Designing a minibinder for a CarD family transcriptional regulator

The target is a CarD family transcriptional regulator from Spirochaetota, possibly a single domain of it.

Target sequence: MYKLNTYVVYPMYGICKVIGISDSKVNSNLVECYVLECESENITLKVPINRVKEYRIRKIISKAEADELINVLQTKPQDIENNWKIRYQENEEKLRSGNIKDTIEVARSLFTRNKLKELSASEKRLYEKAYMFIVNEISIALKKDKDEIEDIVSNALEKSAKKFKTKPLEKEKLVKENKDNAKKKKKDTKE

Starting binder sequence: MISARDFEALIEAAKKDYKVTLFGLGFDDKGYYYLVELQDFDDNDEDSPDKQYYYFVVTSSLLSQ

The predicted pose of the binder on its target:
Amino acid sequence: MYKLNTYVVYPMYGICKVIGISDSKVNSNLVECYVLECESENITLKVPINRVKEYRIRKIISKAEADELINVLQTKPQDIENNWKIRYQENEEKLRSGNIKDTIEVARSLFTRNKLKELSASEKRLYEKAYMFIVNEISIALKKDKDEIEDIVSNALEKSAKKFKTKPLEKEKLVKENKDNAKKKKKDTKE
Amino acid sequence: MISARDFEALIEAAKKDYKVTLFGLGFDDKGYYYLVELQDFDDNDEDSPDKQYYYFVVTSSLLSQ
């Protein structure tokens, strides 16, 4: 049973605060519901107490789990799917799972992809959502300011991206990009 | 039935004009059941007869495997 003024995770909207328990009329039946305030989305969710697990609502991770996740966040991302349509669908599904490790993989994958090639607007929104889920939950778990957690998370993502294996593709892309720049698009390469 | 993506888009649009409350009604093999309550921003009556209600079944079958 969740306590008043504590935080929970609702996969669809992320961090929500338990602001009460109220009786709500649903199809003329009076049902006791948690009242959750999802501040980042300005949405109220009422869910019957006995249906919380059905909606995958869960407690905030522990302090120990948050410390572990920061370490996991800086490890090498998984191989990046090249097909953008498949990549988008997989990342969207991971983000909607509510699983924090899946959310971390979305953030690592898209952060690293953005270093290789600018993300589409749709993927940028997925990345920003994943990033905010991670920062918000870790900030609550460690009881630290979001700005401090953002610095930690950003650093971890940079470390993760540096570990990605792209030598064959990266070498090929770098050669192509250098040739394009040398074509005097800006005429910056004074040779 | 409506996809999670389309449902979220509808809720984003509704938030512009209304206070939005989602009632979780259940879950089965078709997806998640929601009743969406819309209330005018300046209406503070919990029992207001002017509230609007819309019922949705939001598929997540691809995610619940």

All structures and binding changes here come from computational prediction rather than experiment.

1. What does Thr21Gly + Leu25Gly do to the starting binder? Predicted affinity falls sharply, so the start remains the working design. In the binder's first strand, Thr21 rests against target Thr44 and Lys46, and Leu25 against target Val26, but the mutant cannot be placed reliably. Glycines remove that packing and probably loosen the strand.

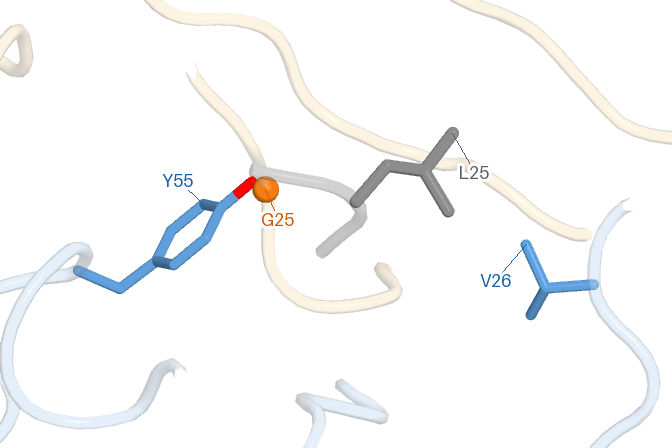
Leu25Gly near target Val26 and Tyr55, overlaid on the earlier pose, with the old side chain gray, the new orange and target residues blue. In every panel, a dashed line is a polar contact in that particular model; the text counts only contacts that most of the models share.

2. How does Phe23Asp fare? It is predicted to bind far worse and is dropped. Binder Phe23, in the first strand, lies against target Ser24 and Lys46; with aspartate, no dependable complex emerges. A negative charge near the lysine apparently cannot replace the ring's broad packing surface.

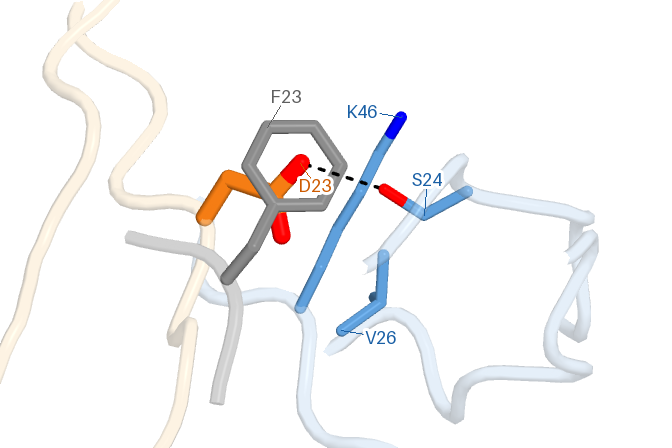
Phe23Asp with target Ser24, Val26 and Lys46.

3. What follows from Phe7Gly + Phe27Asn? The pair is predicted to impair binding and is not kept. The binder's helix loses the contact of Phe7 with target Met12, while Asn27 only grazes target Glu54, where Phe27 offers packing and a backbone hydrogen bond. The binder also shifts, taking its Ile11 off target Ile43. Either mutation could be responsible.

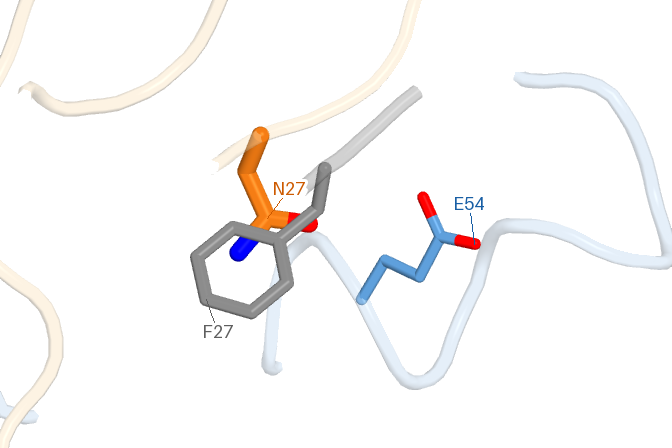
Phe27Asn beside target Glu54.

4. What is the effect of Gly24Tyr? This mutant is a much poorer predicted binder, and the working design stands. Binder Gly24 pairs its backbone with that of target Lys46, whereas the tyrosine version finds no convincing pose. The large ring may crowd the place where the strands meet.

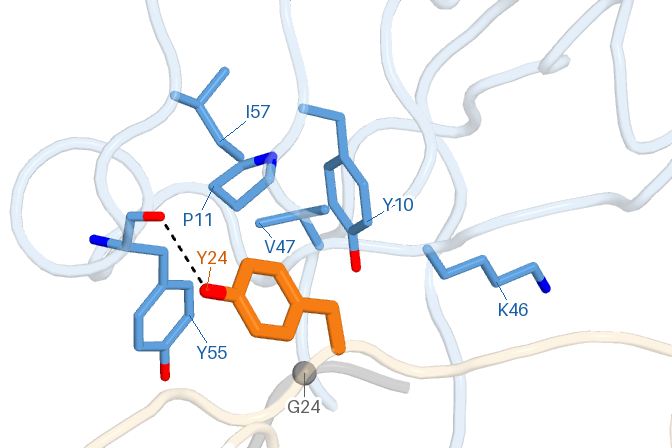
Gly24Tyr among target Tyr10, Pro11, Lys46, Val47, Tyr55 and Ile57.

5. How does Leu62Asn compare? Predicted affinity rises, making this the working design. In a binder loop, Leu62 brushes target Gln89 and Glu93, and Asn62 brushes only Gln89. A polar amide may suit these polar neighbors, but such faint contacts do not explain the gain.

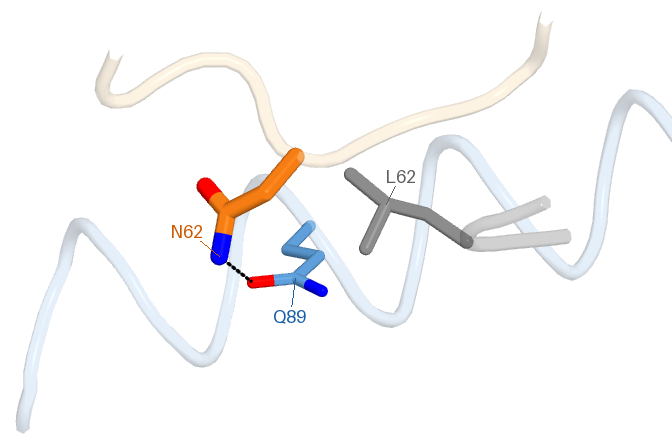
Leu62Asn near target Gln89, with the old binder overlaid on the new pose.

6. What happens with Gly24Leu + Phe27Lys? The mutant is predicted to bind better, and both mutations carry forward. Binder Leu24 keeps the backbone bond to target Lys46 and adds packing against target Tyr10, Val47 and Tyr55. Binder Lys27 settles against target Glu54, which Phe27 only skims in the preceding design. Filling a hydrophobic patch and bringing a positive charge toward an acid could both help, though neither is tested alone.

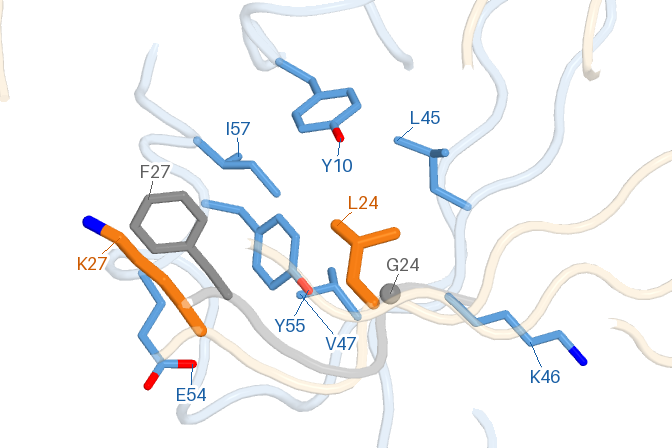
Gly24Leu + Phe27Lys with target residues including Tyr10, Val47, Glu54 and Tyr55.

7. What comes of Asp50Tyr + Ser60Glu? The pair is predicted to be neutral and is not adopted. Binder position 50 makes no lasting target contact with either side chain, and position 60 gains only a glancing approach to target Arg56. Both sit in loops, seemingly too peripheral to matter here.

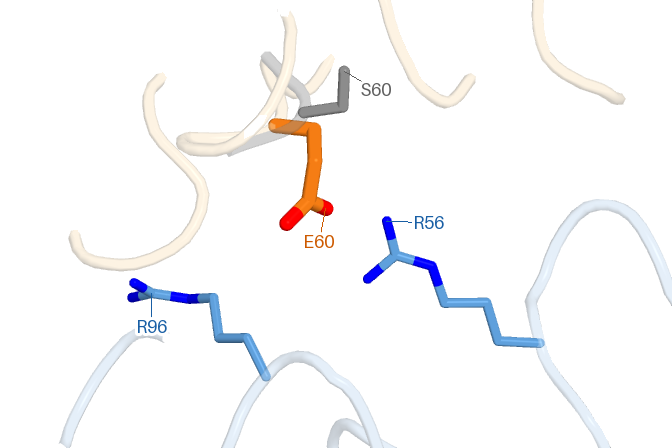
Ser60Glu with target Arg56 and Arg96.

8. How does Leu24Val affect binding? It is predicted to be strongly deleterious, so leucine stays. Valine meets the same target residues, Tyr10, Val47 and Tyr55, and still pairs with target Lys46. However, binder Leu25 and Tyr33 lose their backbone hydrogen bonds to target Tyr55, and binder Lys27, now against that tyrosine, nears the like-charged target Arg56. The shorter side chain, branched next to the backbone, may seat the strands less well.

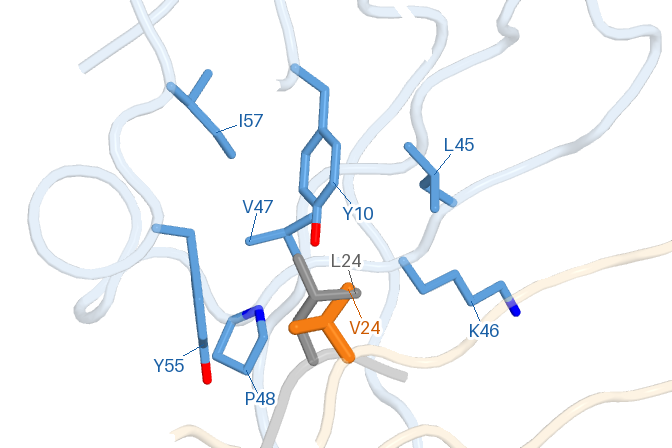
Leu24Val with target residues including Tyr10, Lys46, Val47 and Tyr55.

9. Where does Val20Thr + Tyr32Asn lead? Predicted affinity falls steeply, and the mutant is discarded. Binder Val20 packs against target Ile43 and pairs with the backbone of target Thr44, while binder Tyr32, in the second strand, leans on target Tyr55. The mutant has no reliable pose, plausibly because these packing surfaces become more polar, though the two effects cannot be separated.

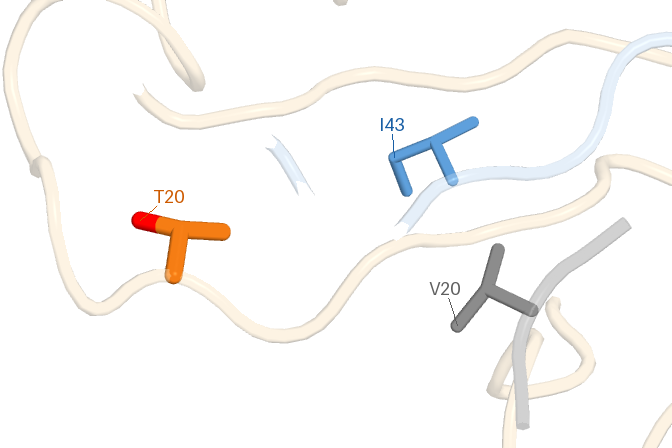
Val20Thr beside target Ile43, with the mutant overlaid on the earlier pose.

10. What does Leu24Trp do? It is predicted to impair binding severely and is rejected. Binder Leu24 fits against target Tyr10, Val47 and Tyr55, but tryptophan leaves the binder's placement uncertain. Together with the tyrosine mutant, this suggests too little room for a bulky aromatic ring.

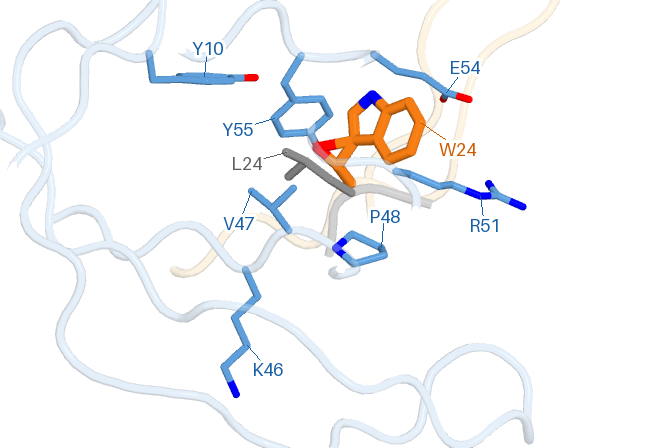
Leu24Trp with target residues including Tyr10, Val47, Pro48 and Tyr55.

11. How does Ala4Pro + Phe23Tyr + Ser60Glu + Leu63Glu perform? It is a better predicted binder and becomes the working design. Binder Pro4 retains the contact with target Arg96, and Tyr23 stays against target Ser24 and Lys46, though no longer Val26. In the binder's tail, Glu60 and Glu63 lightly touch target Arg96 and Gln89, respectively. Elsewhere, binder Asn62 gains a hydrogen bond to target Glu92, and binder Arg5 is no longer close to the positive charge of target Arg96. These indirect changes may account for the gain, which cannot be assigned to one mutation.

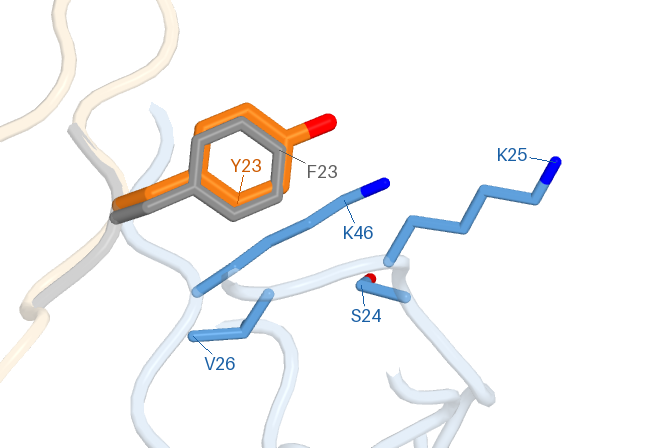
Phe23Tyr with target Ser24, Lys25, Val26 and Lys46.

12. What results from Glu8Asp + Tyr33His? Predicted affinity holds about level, and the working design is unchanged. Binder Asp8 still packs against target Met12 but lacks the salt bridge from Glu8 to target Lys129. Binder His33 preserves the backbone hydrogen bond to target Tyr55. The salt bridge therefore looks dispensable, unless histidine offsets its loss.

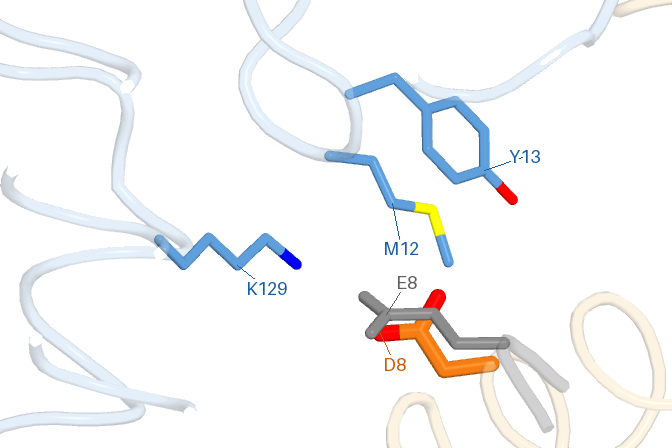
Glu8Asp with target Met12, Tyr13 and Lys129.

13. What about Arg5Asn + Leu22Glu + Glu60Asp + Asn62Trp? The set is predicted to be highly deleterious and is dropped. In the working design, Arg5 forms a salt bridge and Asn62 a hydrogen bond with target Glu92, while Leu22 nestles against target Ile43 and Leu45. No trustworthy pose remains in the mutant. Putting a charge on that hydrophobic patch is a likely cause, but the other mutations may contribute.

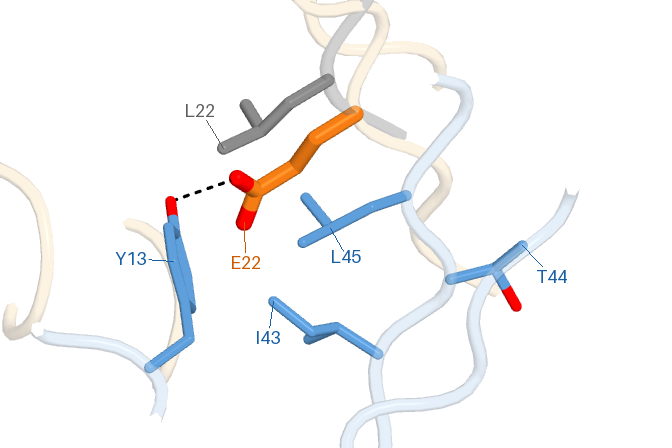
Leu22Glu with target Tyr13, Ile43, Thr44 and Leu45.

14. How does Glu8Gly + Lys27Arg turn out? It is predicted to bind worse and is set aside. Binder Gly8 loses the bridge to target Lys129 and scarcely reaches target Met12, whereas binder Arg27 keeps the backbone hydrogen bond to target Glu54 and adds packing there. Since the Asp8 mutant sheds the bridge without evident cost, lost Met12 packing or a more flexible helix seems the likelier reason, although arginine cannot be excluded.

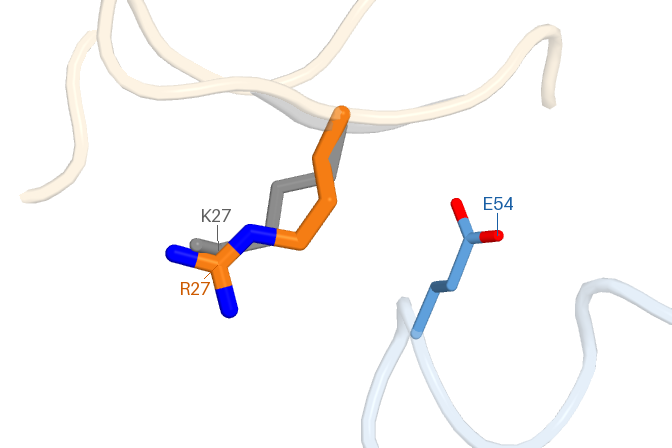
Lys27Arg beside target Glu54.

15. What is the outcome of Glu12Ile + Lys15Leu + Gly26Trp + Tyr32Val? Predicted affinity falls a long way, and none is retained. Binder Glu12 sits near the like-charged target Glu41, to which binder Lys15 makes a salt bridge. Target Tyr55 takes a backbone hydrogen bond from binder Gly26 and packing from Tyr32. The mutant has no well-defined placement, so any relief of repulsion is presumably outweighed by lost contacts or crowding from tryptophan.

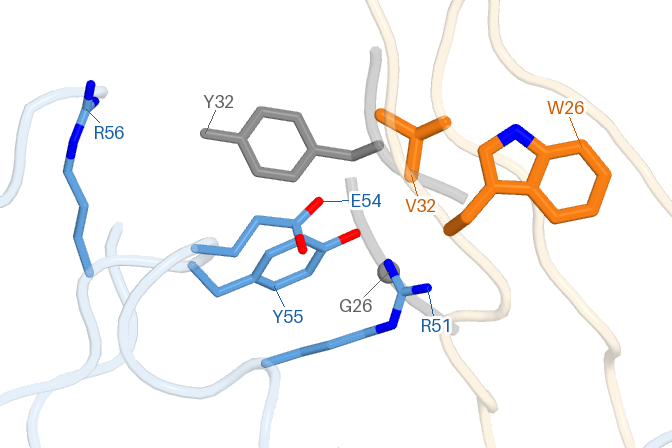
Gly26Trp + Tyr32Val with target Arg51, Glu54, Tyr55 and Arg56.

16. How does Leu24Ile + Asp42Gly compare? It is a far poorer predicted binder and is not kept. Binder Ile24 retains target Lys46 and Val47 as partners but packs against Tyr10 in place of Tyr55. The binder also loses the links from its Phe7, Glu8 and Lys27 to target Met12, Lys129 and Glu54, respectively. Binder loop position 42 has no stable target contact either way. As with valine, branching near the backbone is the suspect, though Gly42 could affect the fold.

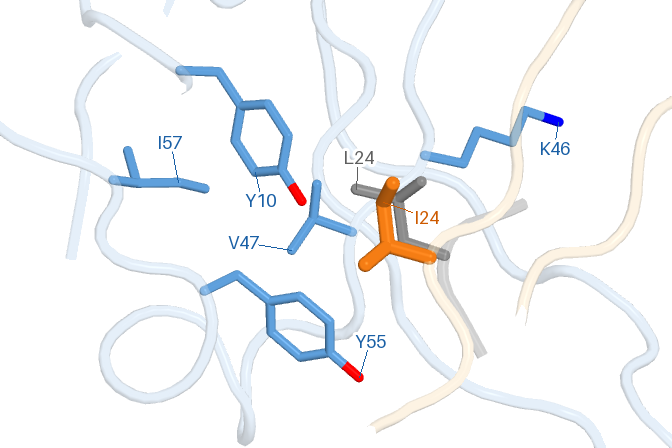
Leu24Ile among target Tyr10, Lys46, Val47, Tyr55 and Ile57.

17. What does Lys27Tyr bring? It is predicted to bind much worse, so lysine remains. The backbone hydrogen bond to target Glu54 gives way to a marginal touch, while binder Lys15 picks up a contact with target Asn42. Losing that bond and a positive charge near the acid may matter, but earlier designs accommodate phenylalanine here, and the contacts do not fully explain so large a drop.

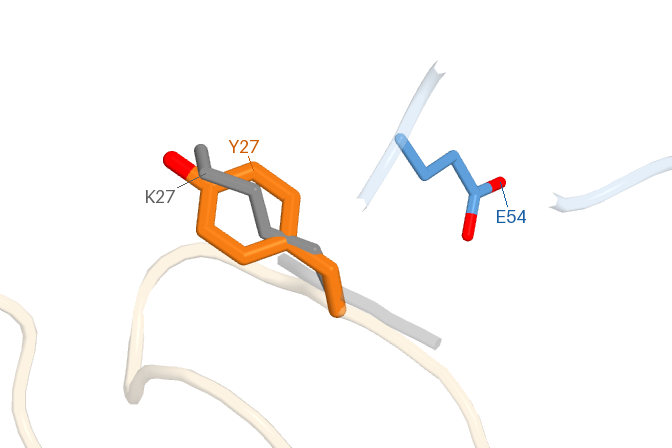
Lys27Tyr beside target Glu54.

18. What effect does Glu46Pro have? It is predicted to leave binding essentially unchanged and is not carried forward. Neither residue at this binder loop position engages the target consistently, and the loop appears to tolerate proline's restricted backbone.

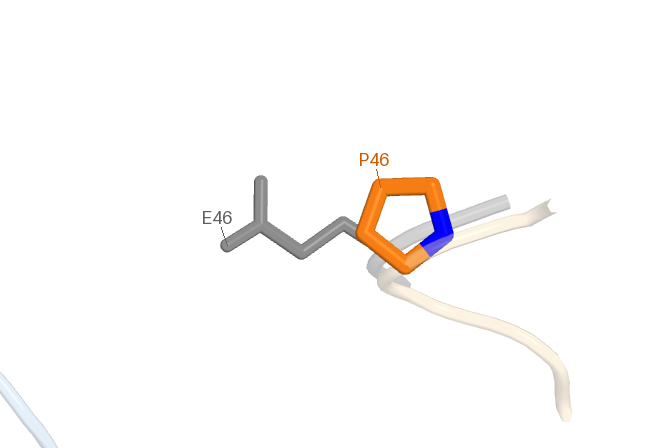
Glu46Pro in the binder, with no target residue near enough to draw.

The best design overall is mutant 11, which is predicted to bind far better than the start. It carries Ala4Pro + Phe23Tyr + Gly24Leu + Phe27Lys + Ser60Glu + Leu62Asn + Leu63Glu, and its interface is modelled with confidence.

Final binder sequence: MISPRDFEALIEAAKKDYKVTLYLLGKDDKGYYYLVELQDFDDNDEDSPDKQYYYFVVTESNESQ

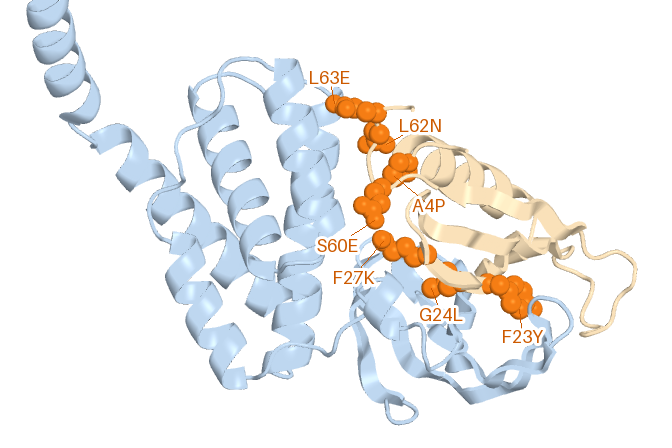
The whole final complex, with the target pale blue, the binder pale orange and side chains that differ from the start as orange spheres.

The predictions favor a binder whose first strand pairs, through positions 20, 22 and 24, with the backbone of target Thr44 and Lys46. Along that binder strand they favor hydrophobic residues at 20 and 22 against target Ile43, an aromatic ring at 23 over target Ser24 and Lys46, and leucine at 24 against target Val47 and Tyr55. Lysine is favored at binder position 27, beside target Glu54. The best design also holds target Tyr55 with backbone hydrogen bonds and the rings of binder Tyr32 and Tyr34, covers target Met12 with binder Phe7 and Glu8, and reaches target Glu41 and Glu92 with binder Lys15, Arg5 and Asn62.

The predictions disfavor valine or large aromatics at binder position 24, aspartate at 23 and tyrosine at 27. Combined mutants also argue, less decisively, against isoleucine at 24, polar replacements at 20, 22 and 32, bulk at 26, and glycine in place of side chains that pack on the target. The binder loop around positions 46 and 50 appears tolerant, with no predicted gain from the mutations tried there.